Designing a minibinder for an anti-sigma factor antagonist

The target is an anti-sigma factor antagonist from Planctomycetota.

Target sequence: MVDIRQLGDVSLVEFNTGSICDMAAIDTISKQLKKYIADNNPRKLIIDFSQVKFFTSQTLGLLLDIWRKLQSAGGEIVISGINPQLHRVFKITNLDKIFKFFPDSDAAAKSFEK

Starting binder: SPEEEEEMRQLYNVYQIFKEFAPKFGGIPKRLERRLNKARREGDLKAFEKAFDEFEAWIERKKAQ

The two are predicted to dock like this:
């Protein structure tokens, strides 16, 4: 469901599916990411949406849970590659005030360099 | 066209999420809902996009109040 790679001190989370709508899949992703965070204490996390075409409000809940865990440990989360239609969802829910957005994972990774 | 069908599916997915949040603001105006439903039935992406943009603007105005 997701691939997680370390690129130096940056953790890159990539979804391998175009649809993050199934509740069992969302639960599995949540557990995978929470375990990764517990095991690795990442300071710089990129969630890459470049392959994602569909998600649900539960996907937003997942992102908030991950954000809370990173914030409590002093880490930072950013979003990359989200398409314009899905980005509107973040705007309407005011989640664009919580998350930073970048056109791709390379730009997101560079955002941590300063 | 296949590209338009895909874009309609994506926009409809976003619309369903918007509808989940609309009750906080009094729900979707019936006129806009009828336009969105008609455009969906007819596969008219341009009409759907226009009505959806109006719905988005309506929610944004309500958020500012």
């Amino acid at each position: 469901m997701v691939d997680i790679r370390q690129l130096g001190d940056v953790s890159l989370v990539e979804f391998n599916t175009g649809s993050i709508c199934d509740m069992a899949a969302i639960d599995t992703i949540s557990k995978q990411l929470k375990k990764y965070i517990a095991d690795n204490n990442p300071r710089k996390l990129i969630i890459d949406f470049s392959q994602v075409k569909f998600f649900t409000s539960q996907t937003l809940g997942l992102l908030l849970d991950i954000w809370r865990k990173l914030q409590s440990a002093g880490g930072e989360i950013v979003i990359s590659g989200i398409n314009p239609q899905l980005h509107r969802v973040f705007k309407i829910t005011n989640l664009d005030k919580i998350f930073k957005f970048f056109p791709d994972s390379d730009a997101a990774a560079k955002s941590f360099e300063k | 066209s296949p590209e338009e069908e895909e874009e309609m599916r994506q926009l409809y997915n976003v619309y369903q999420i918007f509808k989940e949040f609309a009750p906080k603001f009094g729900g979707i105006p019936k006129r806009l809902e009828r336009r969105l439903n008609k455009a969906r039935r007819e596969g008219d992406l341009k009409a759907f996009e226009k009505a959806f943009d109006e719905f988005e603007a309506w929610i944004e105005r309500k958020k500012a109040q």

All structures and outcomes here come from computation, and none from experiment.

1. What does V14A+F18Y do to the starting binder, the first parent? The predicted effect is strongly negative. Val14 rests against the target's Gln85, Leu86 and Val89, a patch that alanine hardly reaches. Tyr18 hydrogen-bonds to the backbone of target Arg88 but gives up Val89. Both edits thin the nonpolar packing, which probably outweighs the new bond.

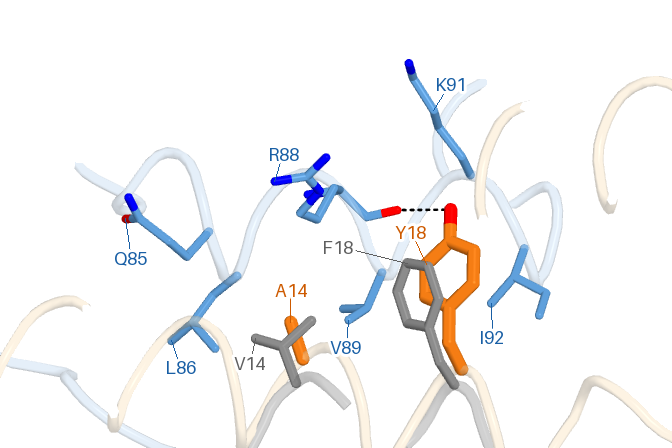
V14A+F18Y near target Gln85, Arg88 and Val89, with old side chains gray, new ones orange and target residues blue. The close-ups each come from a single predicted structure, whose polar contacts are dashed; the discussion ignores those that don't recur across predictions.

2. How does F21I+K63R compare with the parent? It ranks far lower. Arg63 keeps the lysine's hydrogen bonds to target Lys91, Ile92 and Asn94, while Ile21 meets target Ile92 instead of Thr93. Losing the ring's reach to Thr93 seems the likelier cause.

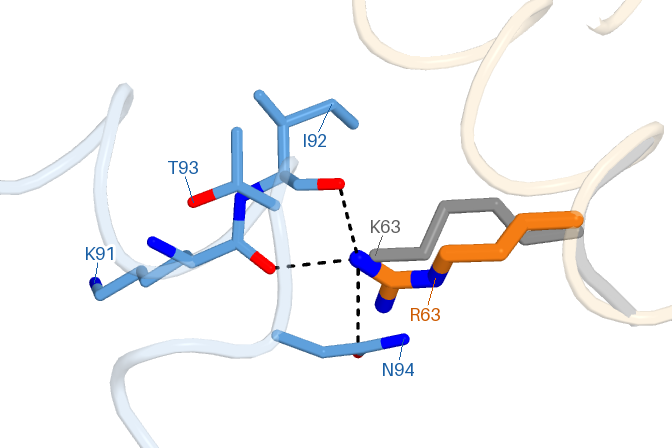
K63R beside target Lys91, Ile92 and Asn94.

3. What follows from N13G+D53Q? The pair is predicted to be harmful. Glycine removes Asn13's contact with target Phe54 and its hydrogen bond to the Phe55 backbone, and uncharged Gln53 cannot keep the salt bridge to target Arg88. A new hydrogen bond from binder Gln10 to the backbone of target Lys53 apparently falls short of compensating.

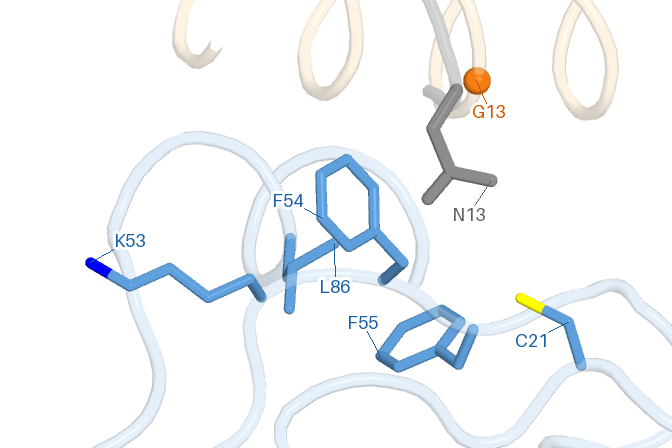
N13G beside target Phe54 and Phe55.

4. Where does R9E+F52E+E56Y+K63Y rank? Far lower, and no reliable binding arrangement emerges. In the parent, Arg9 lies against target Phe54, Phe52 and Glu56 hold target Arg88, and Lys63 bonds to the end of a target helix. Any of these contacts may be at stake.

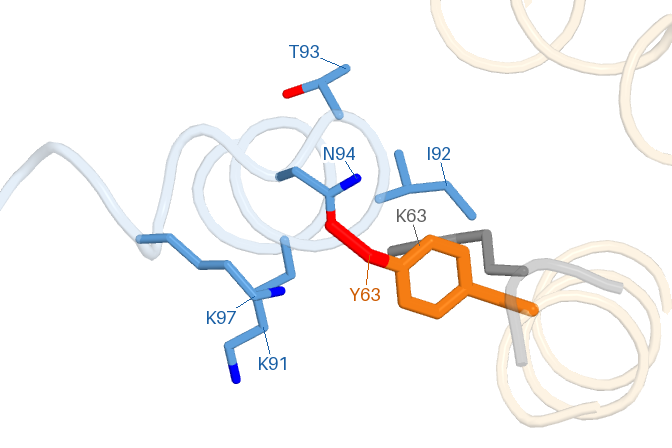
K63Y near target Lys91, Ile92 and Asn94.

5. What about R9A+I17L? This design is predicted to be neutral, so the parent stays. Ala9 still touches target Phe54, suggesting that the long, charged arginine is dispensable. Leu17 retains isoleucine's contacts with target Phe55, Thr56 and Val89 and adds Ser57.

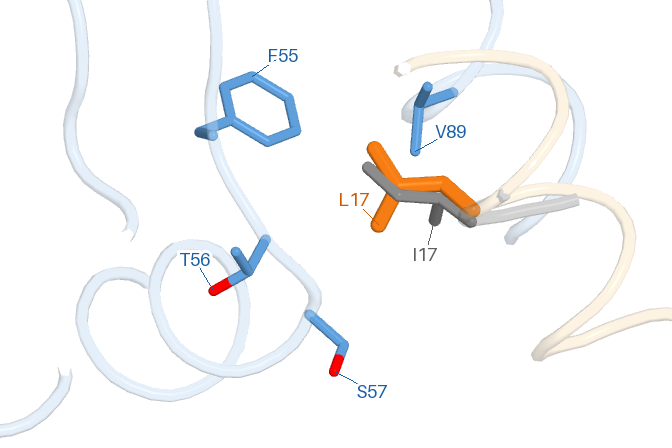
I17L among target Phe55, Thr56, Ser57 and Val89.

6. How does E6K+F18Q+F21N+D53K fare? It is predicted to be highly deleterious, and its placement is uncertain. Lysines replace the acids paired with target Lys53 and Arg88, while polar amides replace the rings covering target Val89, Ile92 and Thr93. Charge repulsion and lost hydrophobic packing are both plausible causes.

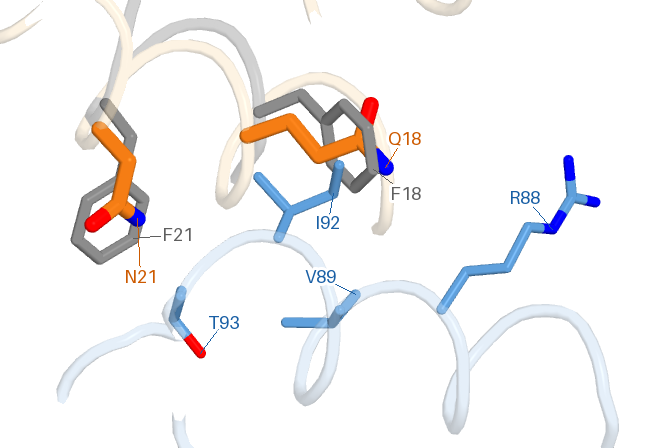
F18Q+F21N near target Val89, Ile92 and Thr93.

7. What is the effect of Q10R+R40K+E49K+F52L? The edits are predicted to be harmless but offer no gain, and are not kept. Arg10 still meets target Phe54, although its charge sits near the equally positive Lys53. Leu52 takes over the packing against target Arg88, so a ring seems unnecessary there. Binder positions 40 and 49 make no lasting contact.

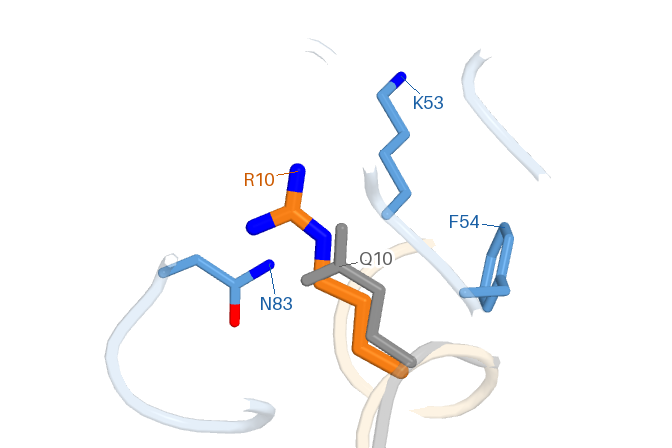
Q10R beside target Lys53 and Phe54.

8. What happens with E7K+I17F+E60V+K63H? The design ranks much lower and has no dependable pose. Phenylalanine may be too bulky for Ile17's place between target Phe55 and Val89, and histidine may not reproduce Lys63's hydrogen bonds, but the edits cannot be separated.

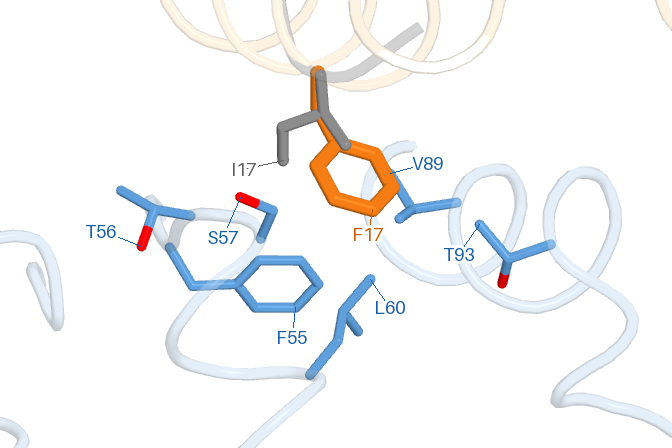
I17F, overlaid on the parent's pose, near target Phe55, Thr56 and Val89.

9. How does E7L+L11V+F18L+F21I turn out? The predicted effect is large and negative. Leu7 and Val11 both settle against target Gln85. However, Leu18 loses target Arg88 and Val89, and Ile21 only grazes Thr93. Hydrophobicity alone seems insufficient where the parent has broad aromatic rings.

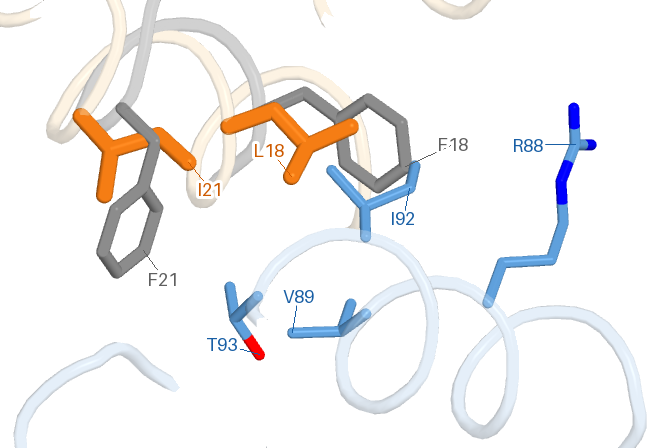
F18L+F21I facing target Arg88, Val89, Ile92 and Thr93.

10. What does Q10M+F21Y+R31Y+F52L do? It ranks higher and becomes the parent. Tyr21 keeps target Thr93 and adds Ile92. Met10 stays on target Phe54 but leaves Lys53, Leu52 still meets target Arg88, and Tyr31 has no stable partner on the target. Elsewhere, binder Leu11 gains target Gln85, while binder Val14 loses Leu86. The wider aromatic contact may help, though no single edit can claim the gain.

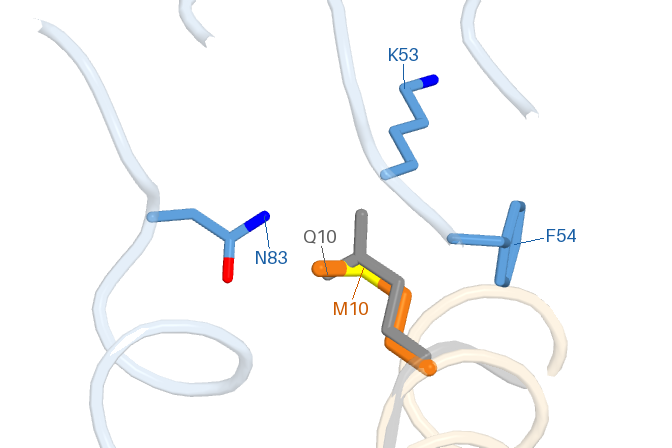
Q10M beside target Lys53 and Phe54.

11. Where does V14R+I17L+E56D+E60P stand against this parent? It ranks far lower, with no trustworthy placement. Arginine brings bulk and charge to Val14's spot beside target Val89, aspartate shortens the acid reaching for target Arg88, and proline may distort the binder's third helix. Design 5 makes I17L a less likely culprit.

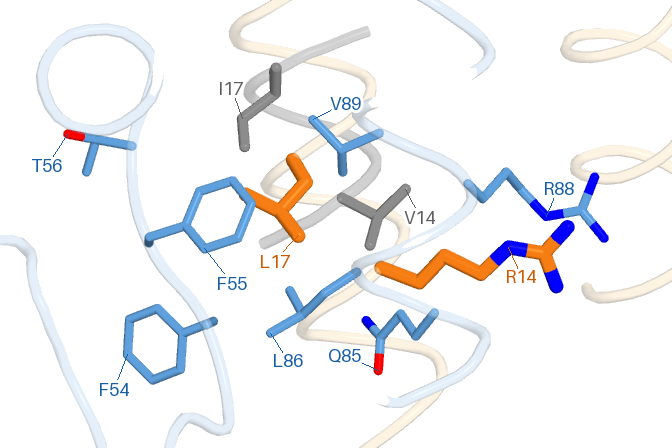
V14R+I17L near target Phe55, Gln85 and Val89.

12. What comes of E56A+I59L? The pair is predicted to be very harmful. Ala56 touches target Arg88 but loses both the salt bridge and the contact with Ile92, and binder Leu52 also slips off Arg88. Since Leu59 still meets target Ile92, the missing glutamate is the more probable explanation.

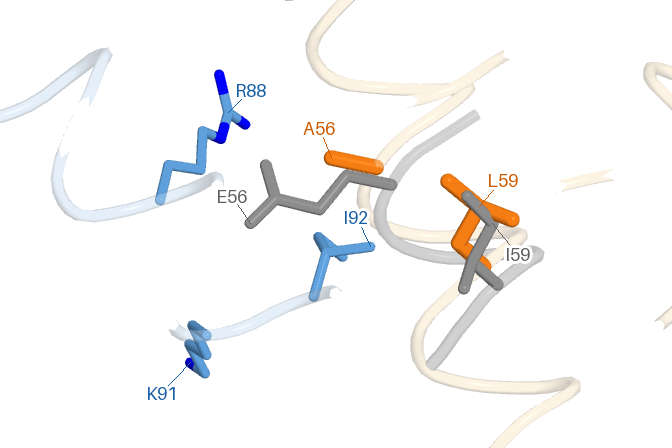
E56A+I59L beside target Arg88 and Ile92.

13. And L11Q+I17E+D53Y+E56W? The predicted effect is sharply negative, and the binder's position is unresolved. Both acids that pair with target Arg88 become bulky rings, and a charge replaces Ile17 beside the target's nonpolar Phe55 and Val89. Either change could undermine the interface.

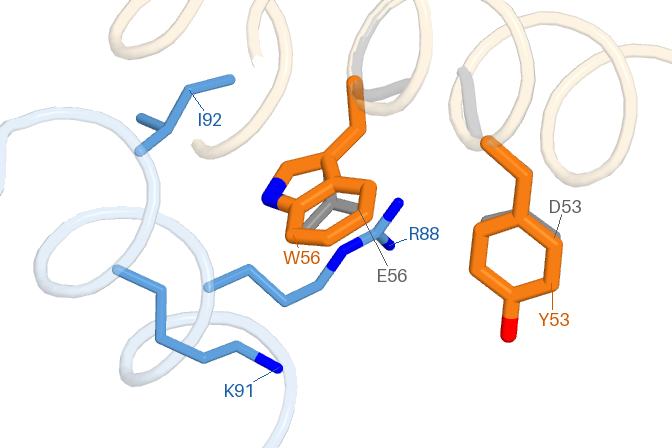
D53Y+E56W, overlaid on the parent's pose, near target Arg88 and Ile92.

14. How does I17L+P23Q compare? It is predicted to be beneficial, and both edits pass into the new parent. Leu17 again adds target Ser57 to its contacts. Gln23 makes no consistent contact, though replacing proline might ease the binder's first helix. Because I17L gives no net gain alongside R9A in design 5, leucine alone cannot be credited.

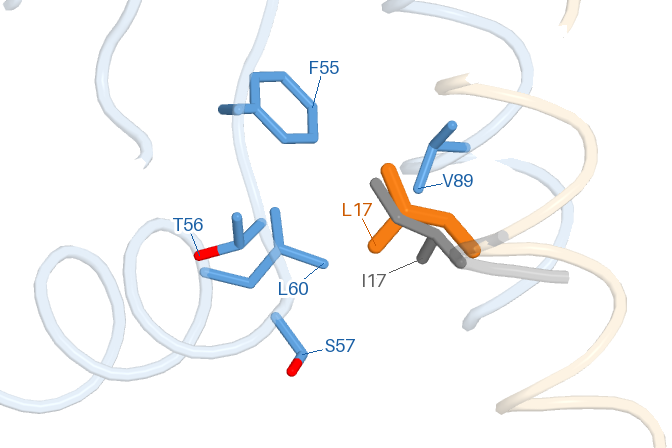
I17L among target Phe55, Thr56, Ser57 and Val89.

15. What results from E7D+D53G? The design ranks lower. Asp7 loses only a faint contact with target Gln85, but Gly53 gives up the salt bridge to target Arg88, and binder Met10 comes off Phe54. As in design 3, the decline accompanies the loss of binder Asp53, suggesting that its charge matters.

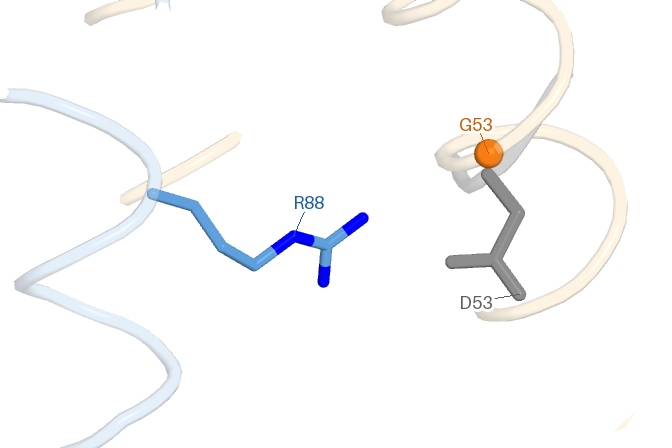
D53G opposite target Arg88.

16. How does M10F+L17M fare? It is predicted to be strongly deleterious. Phe10 keeps target Phe54 and adds Lys53 and Asn83, while binder Glu6 stops packing against Lys53. Met17 loses target Ser57, but Ile17 manages without that contact in earlier parents. These shifts do not explain so large a drop.

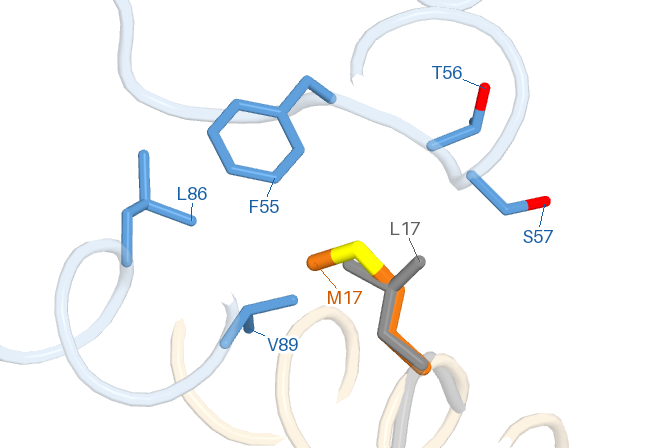
L17M among target Phe55, Ser57 and Val89.

17. What does N13E+V14L+F18M+D53G bring? The design ranks much lower, and its contacts cannot be assigned reliably. It replaces Asn13, which bonds to the backbone of target Phe55, removes a salt bridge to target Arg88, and reshapes two side chains facing target Val89. Each may contribute.

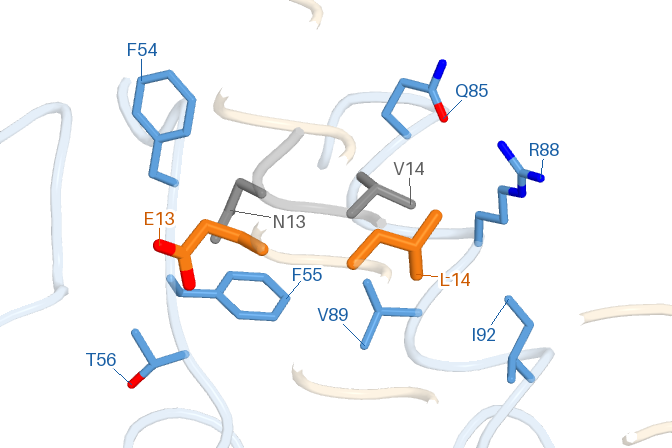
N13E+V14L near target Phe54, Phe55 and Val89.

The best design overall is design 14, which carries Q10M+I17L+F21Y+P23Q+R31Y+F52L. It ranks higher than the start, and its interface is predicted with confidence.

Final sequence: SPEEEEEMRMLYNVYQLFKEYAQKFGGIPKYLERRLNKARREGDLKAFEKALDEFEAWIERKKAQ

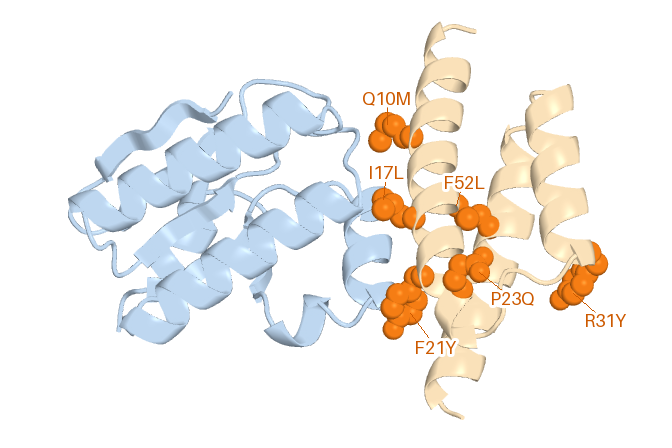
The final complex, with the target pale blue, the binder pale orange and side chains that differ from the start as orange spheres.

The predictions favor a hydrophobic center on the binder's first helix: compact Val14 against target Gln85 and Val89, leucine or isoleucine at 17 against target Phe55 and Val89, and aromatic rings at 18 and 21 covering target Val89, Ile92 and Thr93. Around it, they favor binder Asp53 and Glu56 paired with target Arg88, and binder Asn13 bonded to the Phe55 backbone. The best design also keeps binder Glu6 paired with target Lys53, Glu20 bonded to target Ser57, and Lys63 bonded to target Lys91, Ile92 and Asn94, though none is tested alone.

Binder positions 9, 10 and 52 appear more forgiving, accepting alanine, methionine and leucine respectively. With the caution that every design combines edits, the predictions argue against shrinking the central side chains, making them polar or charged, or removing the acids that face target Arg88.